Substitutions in a nanobody against a DUF1491 protein

The target, a DUF1491 domain-containing protein from Alphaproteobacteria: MFGIATSIIVQRLTQMVNNQAGYAVVVHRGDPTGGILLVLLEHPCGINLFQPERHLETNTIEWRLAKENMPEAEARQWVEHYTSFDADAWVISLEGKGSDDAMALLQDLVA

The starting nanobody, numbered sequentially along the chain: EVQLVESGGGVVQPGGSLRLSCVASRIIVSRNLMAWYRQTPGNQRDWLATINKKGQTEYADSVKGRFTVSRDNAKNTVYLQMNSLRPEDTALYYCRDMYLLYWGQGTLVTVSS

Here is the predicted structure of the unmutated complex.
């Protein structure tokens, strides 16, 4: 994905969160090379979905908030629908300590 | 860099039809999830239709039954067939790849009597 295999990006993000005693899990495995990466950030208020977006003029990618404060059942239904249609997509879920650092790392890896 | 070039927009009367084309370069449309969006001034781009690698299609409720997404792999082109056009379909129409997230430049569709 964006010059780096998506499986490698996912590996590094999940290691970072888990090494800081957070909780990271791969919810759906996609295409290891070029699959799009969607990120669920779990908070006490609910689950936030982040999707990547390309800015044409700067040619930069950032993960933008697409859905906010979803209940667990809604997030699960959304992921099941999306991945049934785009089986190449990756979905990871991050919770707790290290989640903000993982999002910063994600931005650095694709820059 | 990936380029997506939309064409086929124009002025059409209500009830009319248009076919939009999106010619891709440096990306293979059959190995990608490709989508159509539209935008009116001051609003977000609205998702309309998607075609996946298997050729399966999905549509927004507002266009279901009237619009059809398809592709021609030999021409590396994605199409949006628009039938039964209404004035509210007036917008700038964009093609998007979901692999590298590039957008086309857009093609204008105006539906007016």
């Amino acid at each position: 994905m964006f010059g780096i295999a998506t499986s490698i990006i996912v590996q590094r993000l999940t290691q970072m969160v888990n090494n800081q005693a957070g909780y990271a899990v791969v919810v759906h495995r996609g295409d290891p090379t070029g699959g799009i990466l969607l990120v669920l950030l779990e908070h006490p208020c609910g689950i936030n979905l982040f999707q990547p977006e390309r800015h044409l003029e700067t040619n930069t990618i950032e993960w933008r908030l697409a859905k906010e404060n979803m209940p667990e059942a809604e997030a699960r239904q959304w992921v099941e629908h999306y991945t049934s249609f785009d089986a190449d997509a990756w979905v990871i879920s991050l919770e707790g300590k290290g989640s903000d650092d993982a999002m910063a790392l994600l931005q650095d890896l694709v820059a | 860099e990936v380029q997506l070039v939309e064409s086929g927009g124009g002025v059409v009367q209500p009830g009319g039809s248009l076919r939009l084309s999106c010619v891709a370069s440096r990306i293979i449309v059959s190995r990608n999830l490709m989508a159509w969006y539209r935008q009116t001034p001051g609003n977000q781009r609205d998702w309309l239709a998607t075609i996946n690698k298997k050729g399966q299609t999905e549509y927004a409720d507002s266009v279901k039954g009237r619009f059809t997404v398809s592709r021609d792999n030999a021409k590396n082109t994605v199409y949006l067939q628009m039938n039964s056009l209404r004035p509210e379909d007036t917008a700038l129409y964009y093609c998007r790849d979901m692999y590298l997230l590039y957008w086309g430049q857009g093609t204008l569709v105006t539906v007016s009597s």

All structures and effects described here are computed, not measured by experiment.

Round 1. Assume Q56E is introduced into the nanobody. Is binding predicted to drop? Result: No, it is predicted to stay about level. This CDR2 position only grazes the target's Phe85, whether as glutamine or glutamate, so the added charge probably has little to act on. The starting design remains the parent sequence, on which further substitutions are made.

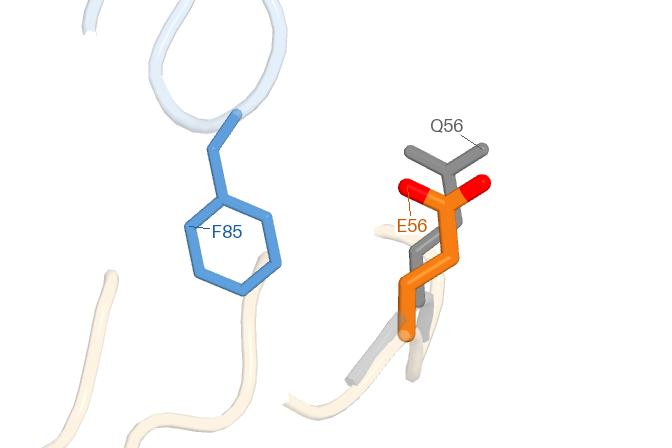
Q56E near the target's Phe85, with the old side chain gray, the new one orange and the target blue. These views use one predicted model apiece and draw its polar contacts as dashes; the description keeps to bonds found in a majority of the models.

Round 2. Compared with the parent sequence, does L33K improve predicted binding? Result: No, it declines sharply. Leu33 in CDR1 rests against the target's Asp86, and with lysine there the nanobody cannot be reliably placed on the target. Pairing lysine with aspartate looks attractive, but the fit of a compact, nonpolar side chain may matter more here.

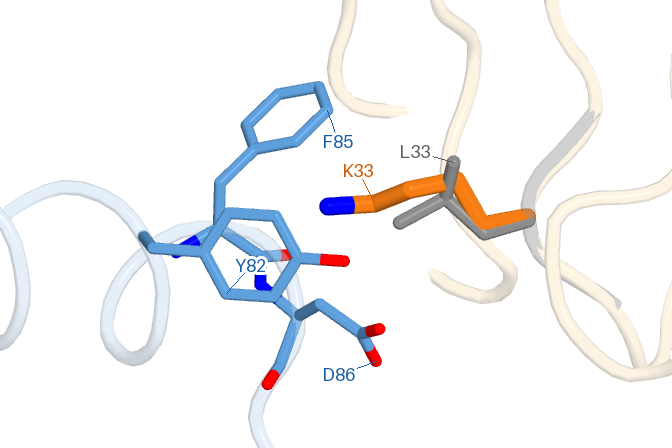
L33K laid onto the parent's pose, with the target's Tyr82, Phe85 and Asp86.

Round 3. Is L33V+L101F something we would regret ordering? Result: Probably; predicted binding gets much worse. In the parent, Leu33 meets the target's Asp86, and Leu101 in CDR3 lies against the target's Phe2 and Pro52. The variant has no dependable binding arrangement. Both new residues are hydrophobic, which suggests a problem of shape, though either could be responsible.

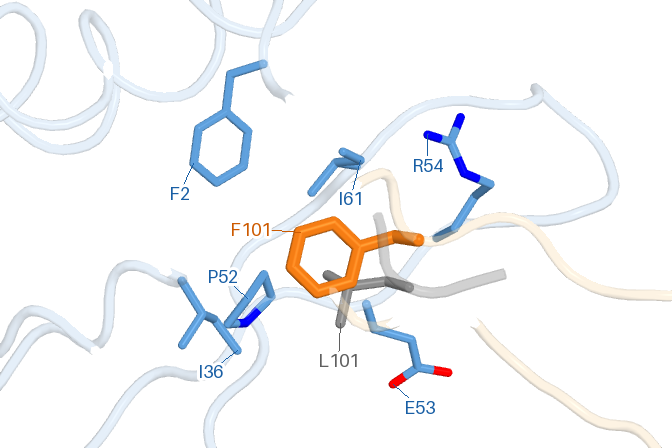
L101F among the target's Phe2, Ile36, Pro52, Glu53, Arg54 and Ile61.

Round 4. Is predicted binding diminished in the L33W+Y102L variant? Result: Yes, greatly. The parent sets Leu33 against the target's Asp86 and CDR3's Tyr102 against the target's Arg54, whereas the variant gives no convincing complex. Tryptophan may be too bulky, or leucine may be a poor stand-in for a flat ring beside arginine.

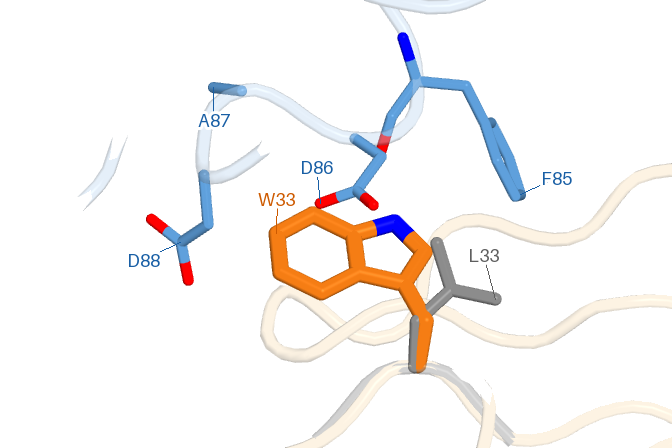
L33W superimposed on the parent's pose, with the target's Phe85, Asp86, Ala87 and Asp88.

Round 5. Suppose we introduce E58W+L100F. Is binding expected to drop? Result: Yes, it is predicted to drop steeply. Glu58 in CDR2 hydrogen-bonds to the target's His81 and leans on its Phe85, while the backbone of Leu100 in CDR3 bonds to the target's Arg54. With two larger aromatic side chains, no trustworthy pose emerges. Crowding is plausible, but it cannot be assigned to either position.

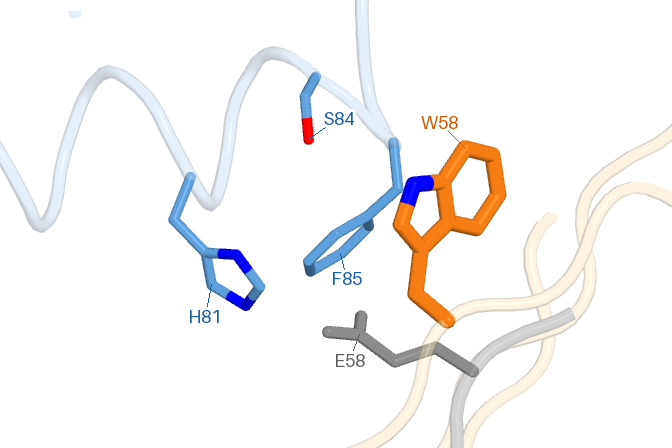
E58W with the target's His81, Ser84 and Phe85.

Round 6. Does L33F+T50Y improve on the parent's predicted binding? Result: No, it declines. The nanobody's Leu33 and Thr50, the latter in CDR2, touch the neighbouring target residues Asp86 and Phe85, respectively. The variant's placement is uncertain, perhaps because this patch lacks room for the added rings. The parent sequence is still the starting design.

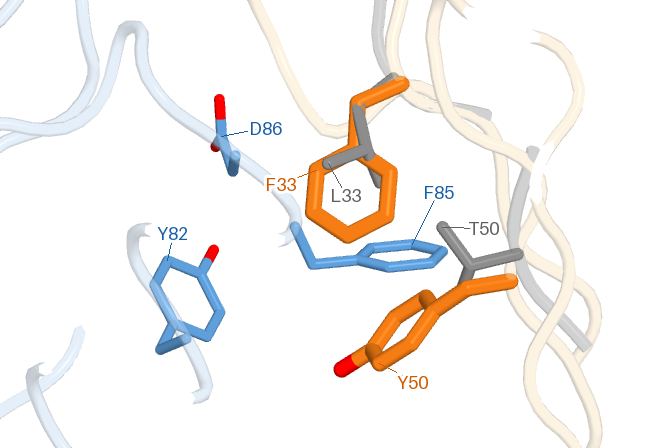
L33F+T50Y beside the target's Tyr82, Phe85 and Asp86.

Round 7. Would we regret ordering N52S? Result: No, it greatly improves predicted binding, and this variant becomes the parent sequence. Asn52 in CDR2 touches the target's Phe85 and hydrogen-bonds to its backbone, yet the smaller serine makes no lasting contact. The changes lie around it. The nanobody's Thr50 switches from packing against Phe85 to bonding with that backbone, and framework Trp47 now rests against Phe85. The nanobody's Lys53 moves its salt bridge from the target's Asp88 to Asp31, and Glu58 loses its bond to the target's His81. Shortening one side chain seems to let its neighbours settle into a better fit.

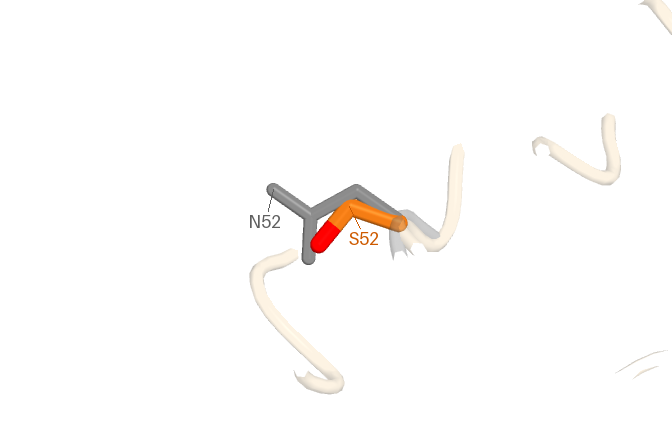
N52S with the old binder laid onto the new pose and no target residue close enough to be drawn.

Round 8. Does L101Y+Y102D diminish modelled binding? Result: Yes, severely. In the new parent, Leu101 nestles against the target's Ile36, Pro52 and Ile61, while Tyr102 lies along the target's Arg54 and hydrogen-bonds to its Asn59. In the variant the pose shifts. Tyr101 makes a backbone-to-backbone bond with the target's Arg54 and touches its His55, while Asp102 merely brushes its Arg54 and Leu56. The nanobody's Gln3 and Tyr99 find new contacts, but its Lys53 and Tyr99 lose the target's Asp31, and its Met98 loses the target's Asp86. The gains apparently cannot make up for these losses and for leaving the hydrophobic patch.

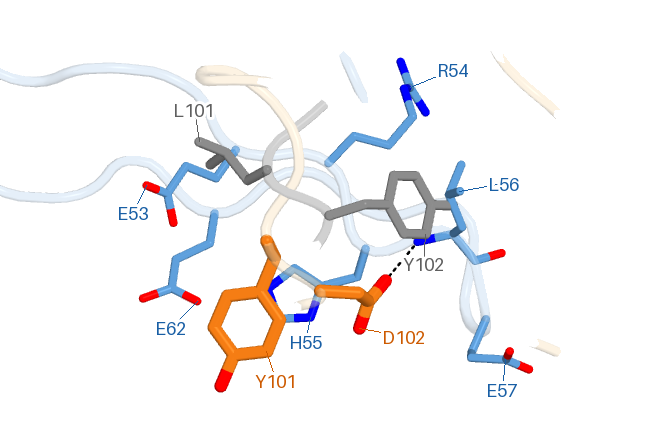
L101Y+Y102D with the old binder laid onto the new pose, showing the target's Glu53, Arg54, His55, Leu56, Glu57 and Glu62.

Round 9. Assume Y99K+L100F is introduced. Is binding predicted to fall? Result: Yes, a large fall is predicted. Tyr99 in CDR3 lies across the target's Asp31, Gly34, Gly35 and Asp88 and hydrogen-bonds to Asp88, while the backbone of Leu100 holds the target's Arg54. The variant finds no reliable pose. Lysine complements the acidic residues but lacks a ring to cover the glycines, although Phe100 could also be at fault.

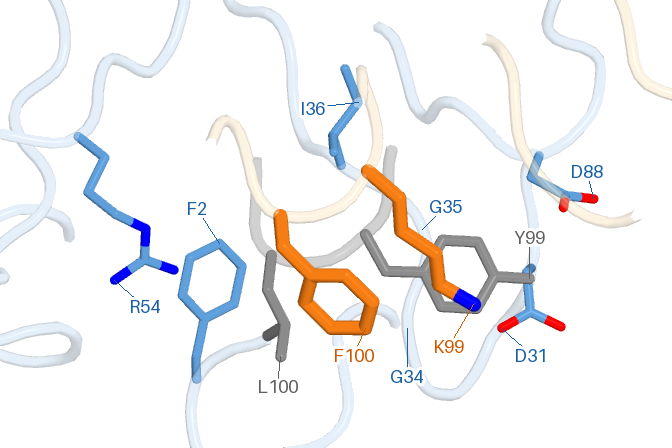
Y99K+L100F with the target's Phe2, Asp31, Gly34, Gly35, Ile36, Arg54 and Asp88.

Round 10. Next to the parent sequence, is Y99F+Y102R predicted to bind better? Result: No, predicted binding declines greatly, and the modelled complex is unreliable. Phenylalanine keeps the ring of Tyr99 but lacks the hydroxyl that can bond to the target's Asp88. Arginine at 102 would put a positive charge near the target's Arg54, where tyrosine had packed. Either could explain the loss.

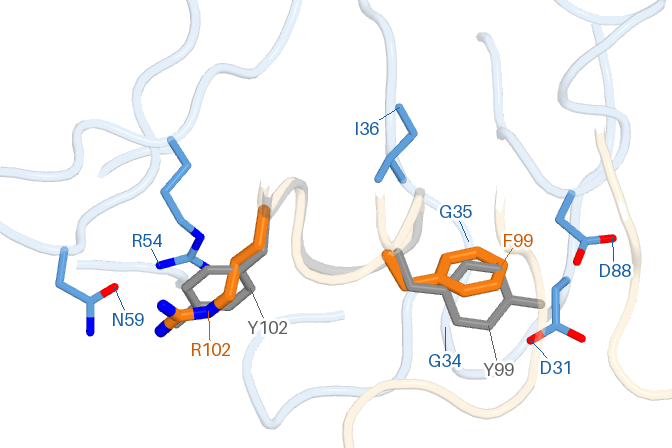
Y99F+Y102R laid onto the parent's pose, with the target's Asp31, Gly34, Gly35, Ile36, Arg54, Asn59 and Asp88.

Round 11. Is Y99Q an order we would regret? Result: Probably; predicted binding is far weaker, with no credible placement on the target. This substitution isolates the nanobody's Tyr99. Glutamine can form hydrogen bonds too, so polarity alone seems insufficient. The ring probably supplies both a flat surface for the target's Gly34 and Gly35 and the reach to its Asp88.

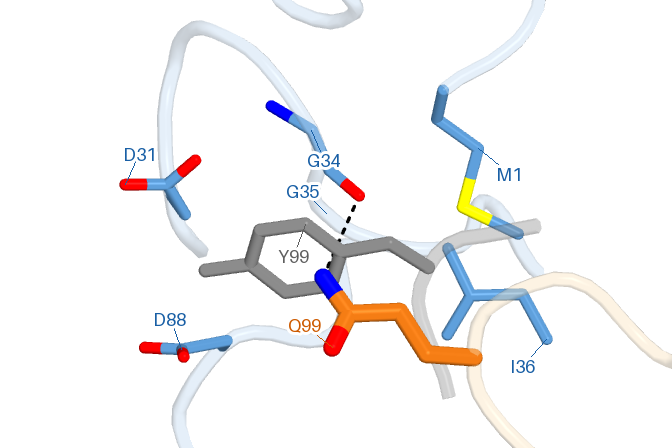
Y99Q with the target's Met1, Asp31, Gly34, Gly35, Ile36 and Asp88.

Round 12. Is computed binding diminished in the E58L+L101D variant? Result: Yes, heavily, and no dependable pose remains. In this parent, Glu58 only skims the target's Ser84, whereas Leu101 sits against the target's Ile36, Pro52 and Ile61. Burying a carboxylate among nonpolar groups is costly, so L101D is the likelier cause, though it is not tested alone.

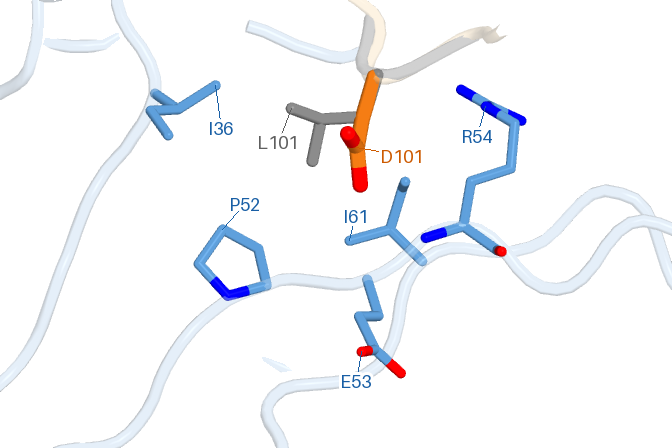
L101D superimposed on the parent's pose, with the target's Ile36, Pro52, Glu53, Arg54 and Ile61.

Round 13. Does E58R+L100Q have better predicted binding than the parent sequence? Result: Yes, it improves, and both substitutions are carried forward. Where Glu58 hardly reaches the target's Ser84, the longer arginine donates a hydrogen bond to that residue's backbone. Gln100 keeps the backbone bond that leucine made to the target's Arg54. The new bond is a tempting explanation, but the two substitutions cannot be separated.

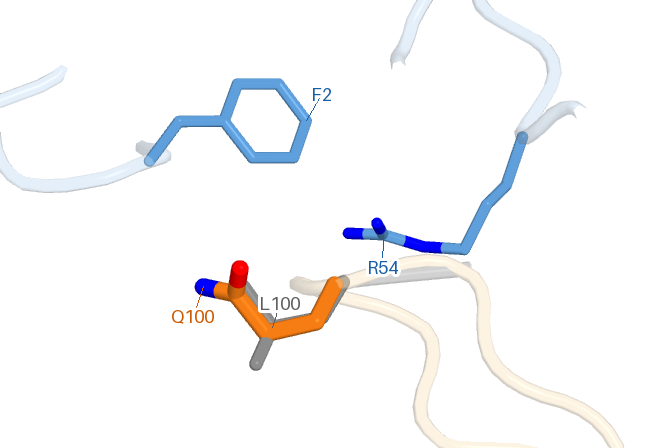
L100Q with the target's Phe2 and Arg54.

Round 14. Suppose R31S+Q56E is introduced. Is binding predicted to drop? Result: No, it is predicted to rise, and this variant becomes the parent sequence. Neither position 31 in CDR1 nor 56 in CDR2 holds a stable contact before or after, so contacts do not explain the gain. Q56E alone made little difference in round 1, but on another parent, so we cannot simply credit R31S.

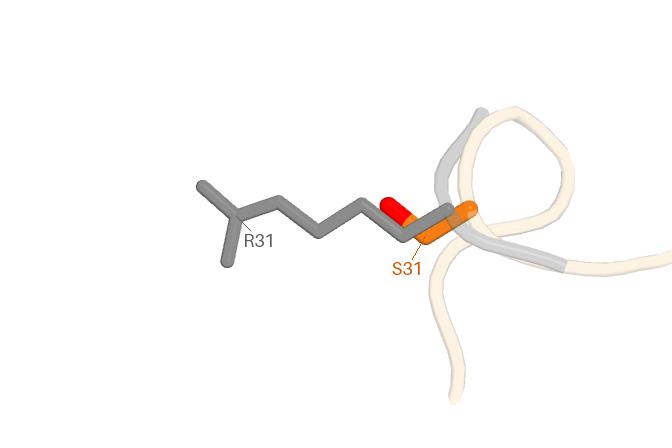
R31S, with no target residue near enough to be drawn.

Round 15. Would we regret ordering R58I+Y99R? Result: Probably; predicted binding gets worse. The parent's Arg58 bonds to the backbone of the target's Thr83 and Ser84, which an isoleucine side chain cannot do, and Ile58 rests on the target's Phe85 instead. Arg99 gains a salt bridge to the target's Asp31 and a bond to its Gly34 backbone, but gives up tyrosine's contacts with its Gly35 and Asp88. The nanobody's Leu101 also picks up the target's Phe2. Together, the new contacts appear to be worth less than the old.

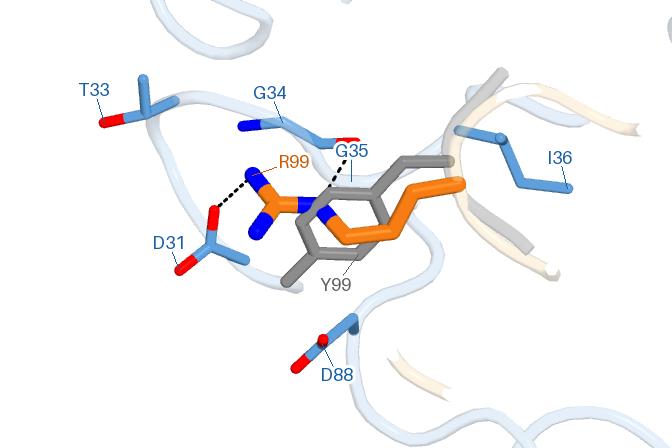
Y99R with the target's Asp31, Thr33, Gly34, Gly35, Ile36 and Asp88.

Round 16. Is predicted binding diminished by L101G? Result: Yes, drastically. Leu101 fits against the target's Ile36 and Pro52, and the glycine variant has no convincing pose. Removing the side chain probably leaves that nonpolar patch uncovered and may also loosen CDR3.

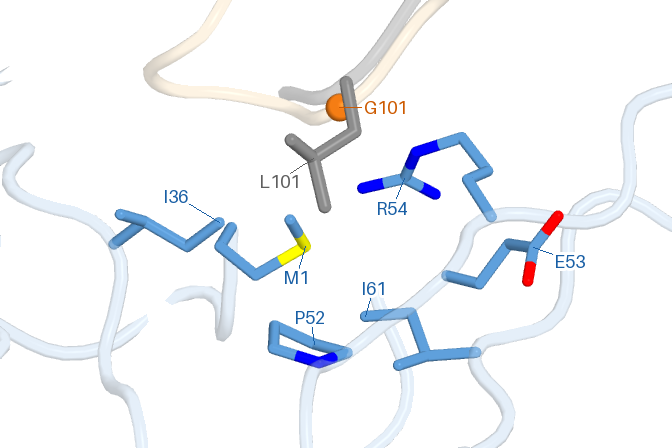
L101G with the target's Met1, Ile36, Pro52, Glu53, Arg54 and Ile61.

The best design carries R31S+N52S+Q56E+E58R+L100Q and is predicted to bind far better than the start, with a confidently modelled interface: EVQLVESGGGVVQPGGSLRLSCVASRIIVSSNLMAWYRQTPGNQRDWLATISKKGETRYADSVKGRFTVSRDNAKNTVYLQMNSLRPEDTALYYCRDMYQLYWGQGTLVTVSS

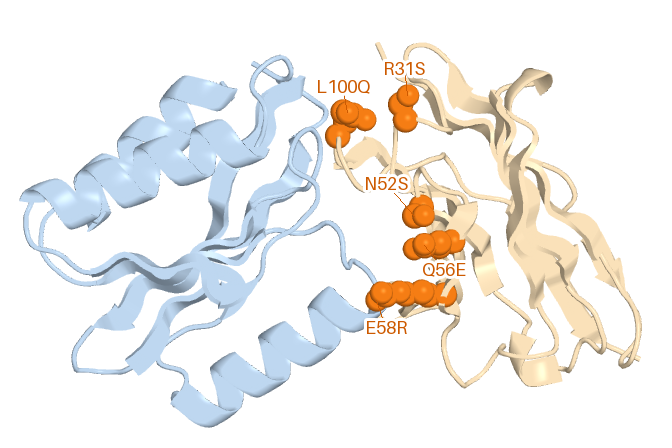
The whole final complex, with the target pale blue, the nanobody pale orange and the side chains that differ from the start as orange spheres.

What does this target want from a binder? In CDR3, the predictions favor tyrosine at 99, covering the target's Gly34 and Gly35 and bonding to its Asp88, and leucine at 101, against the target's Ile36 and Pro52. Single substitutions support both. Tyrosine at 102 meets the target's Arg54 and Asn59, though it is only ever replaced in pairs. Position 100 holds that same arginine through its backbone and accepts glutamine.

Around the target's Thr83 to Asp86, the predictions favor leucine at nanobody position 33 and a small serine at 52, with Trp47, Thr50 and Met98 making contacts and Lys53 bridging to the target's Asp31. They also favor the long hydrogen-bond donor Arg58 together with Gln100, and the non-contacting pair Ser31 and Glu56. They disfavor lysine at 33, losing the tyrosine at 99 or the leucine at 101, and every tested combination that adds an aromatic ring at 33, 50, 58, 100 or 101.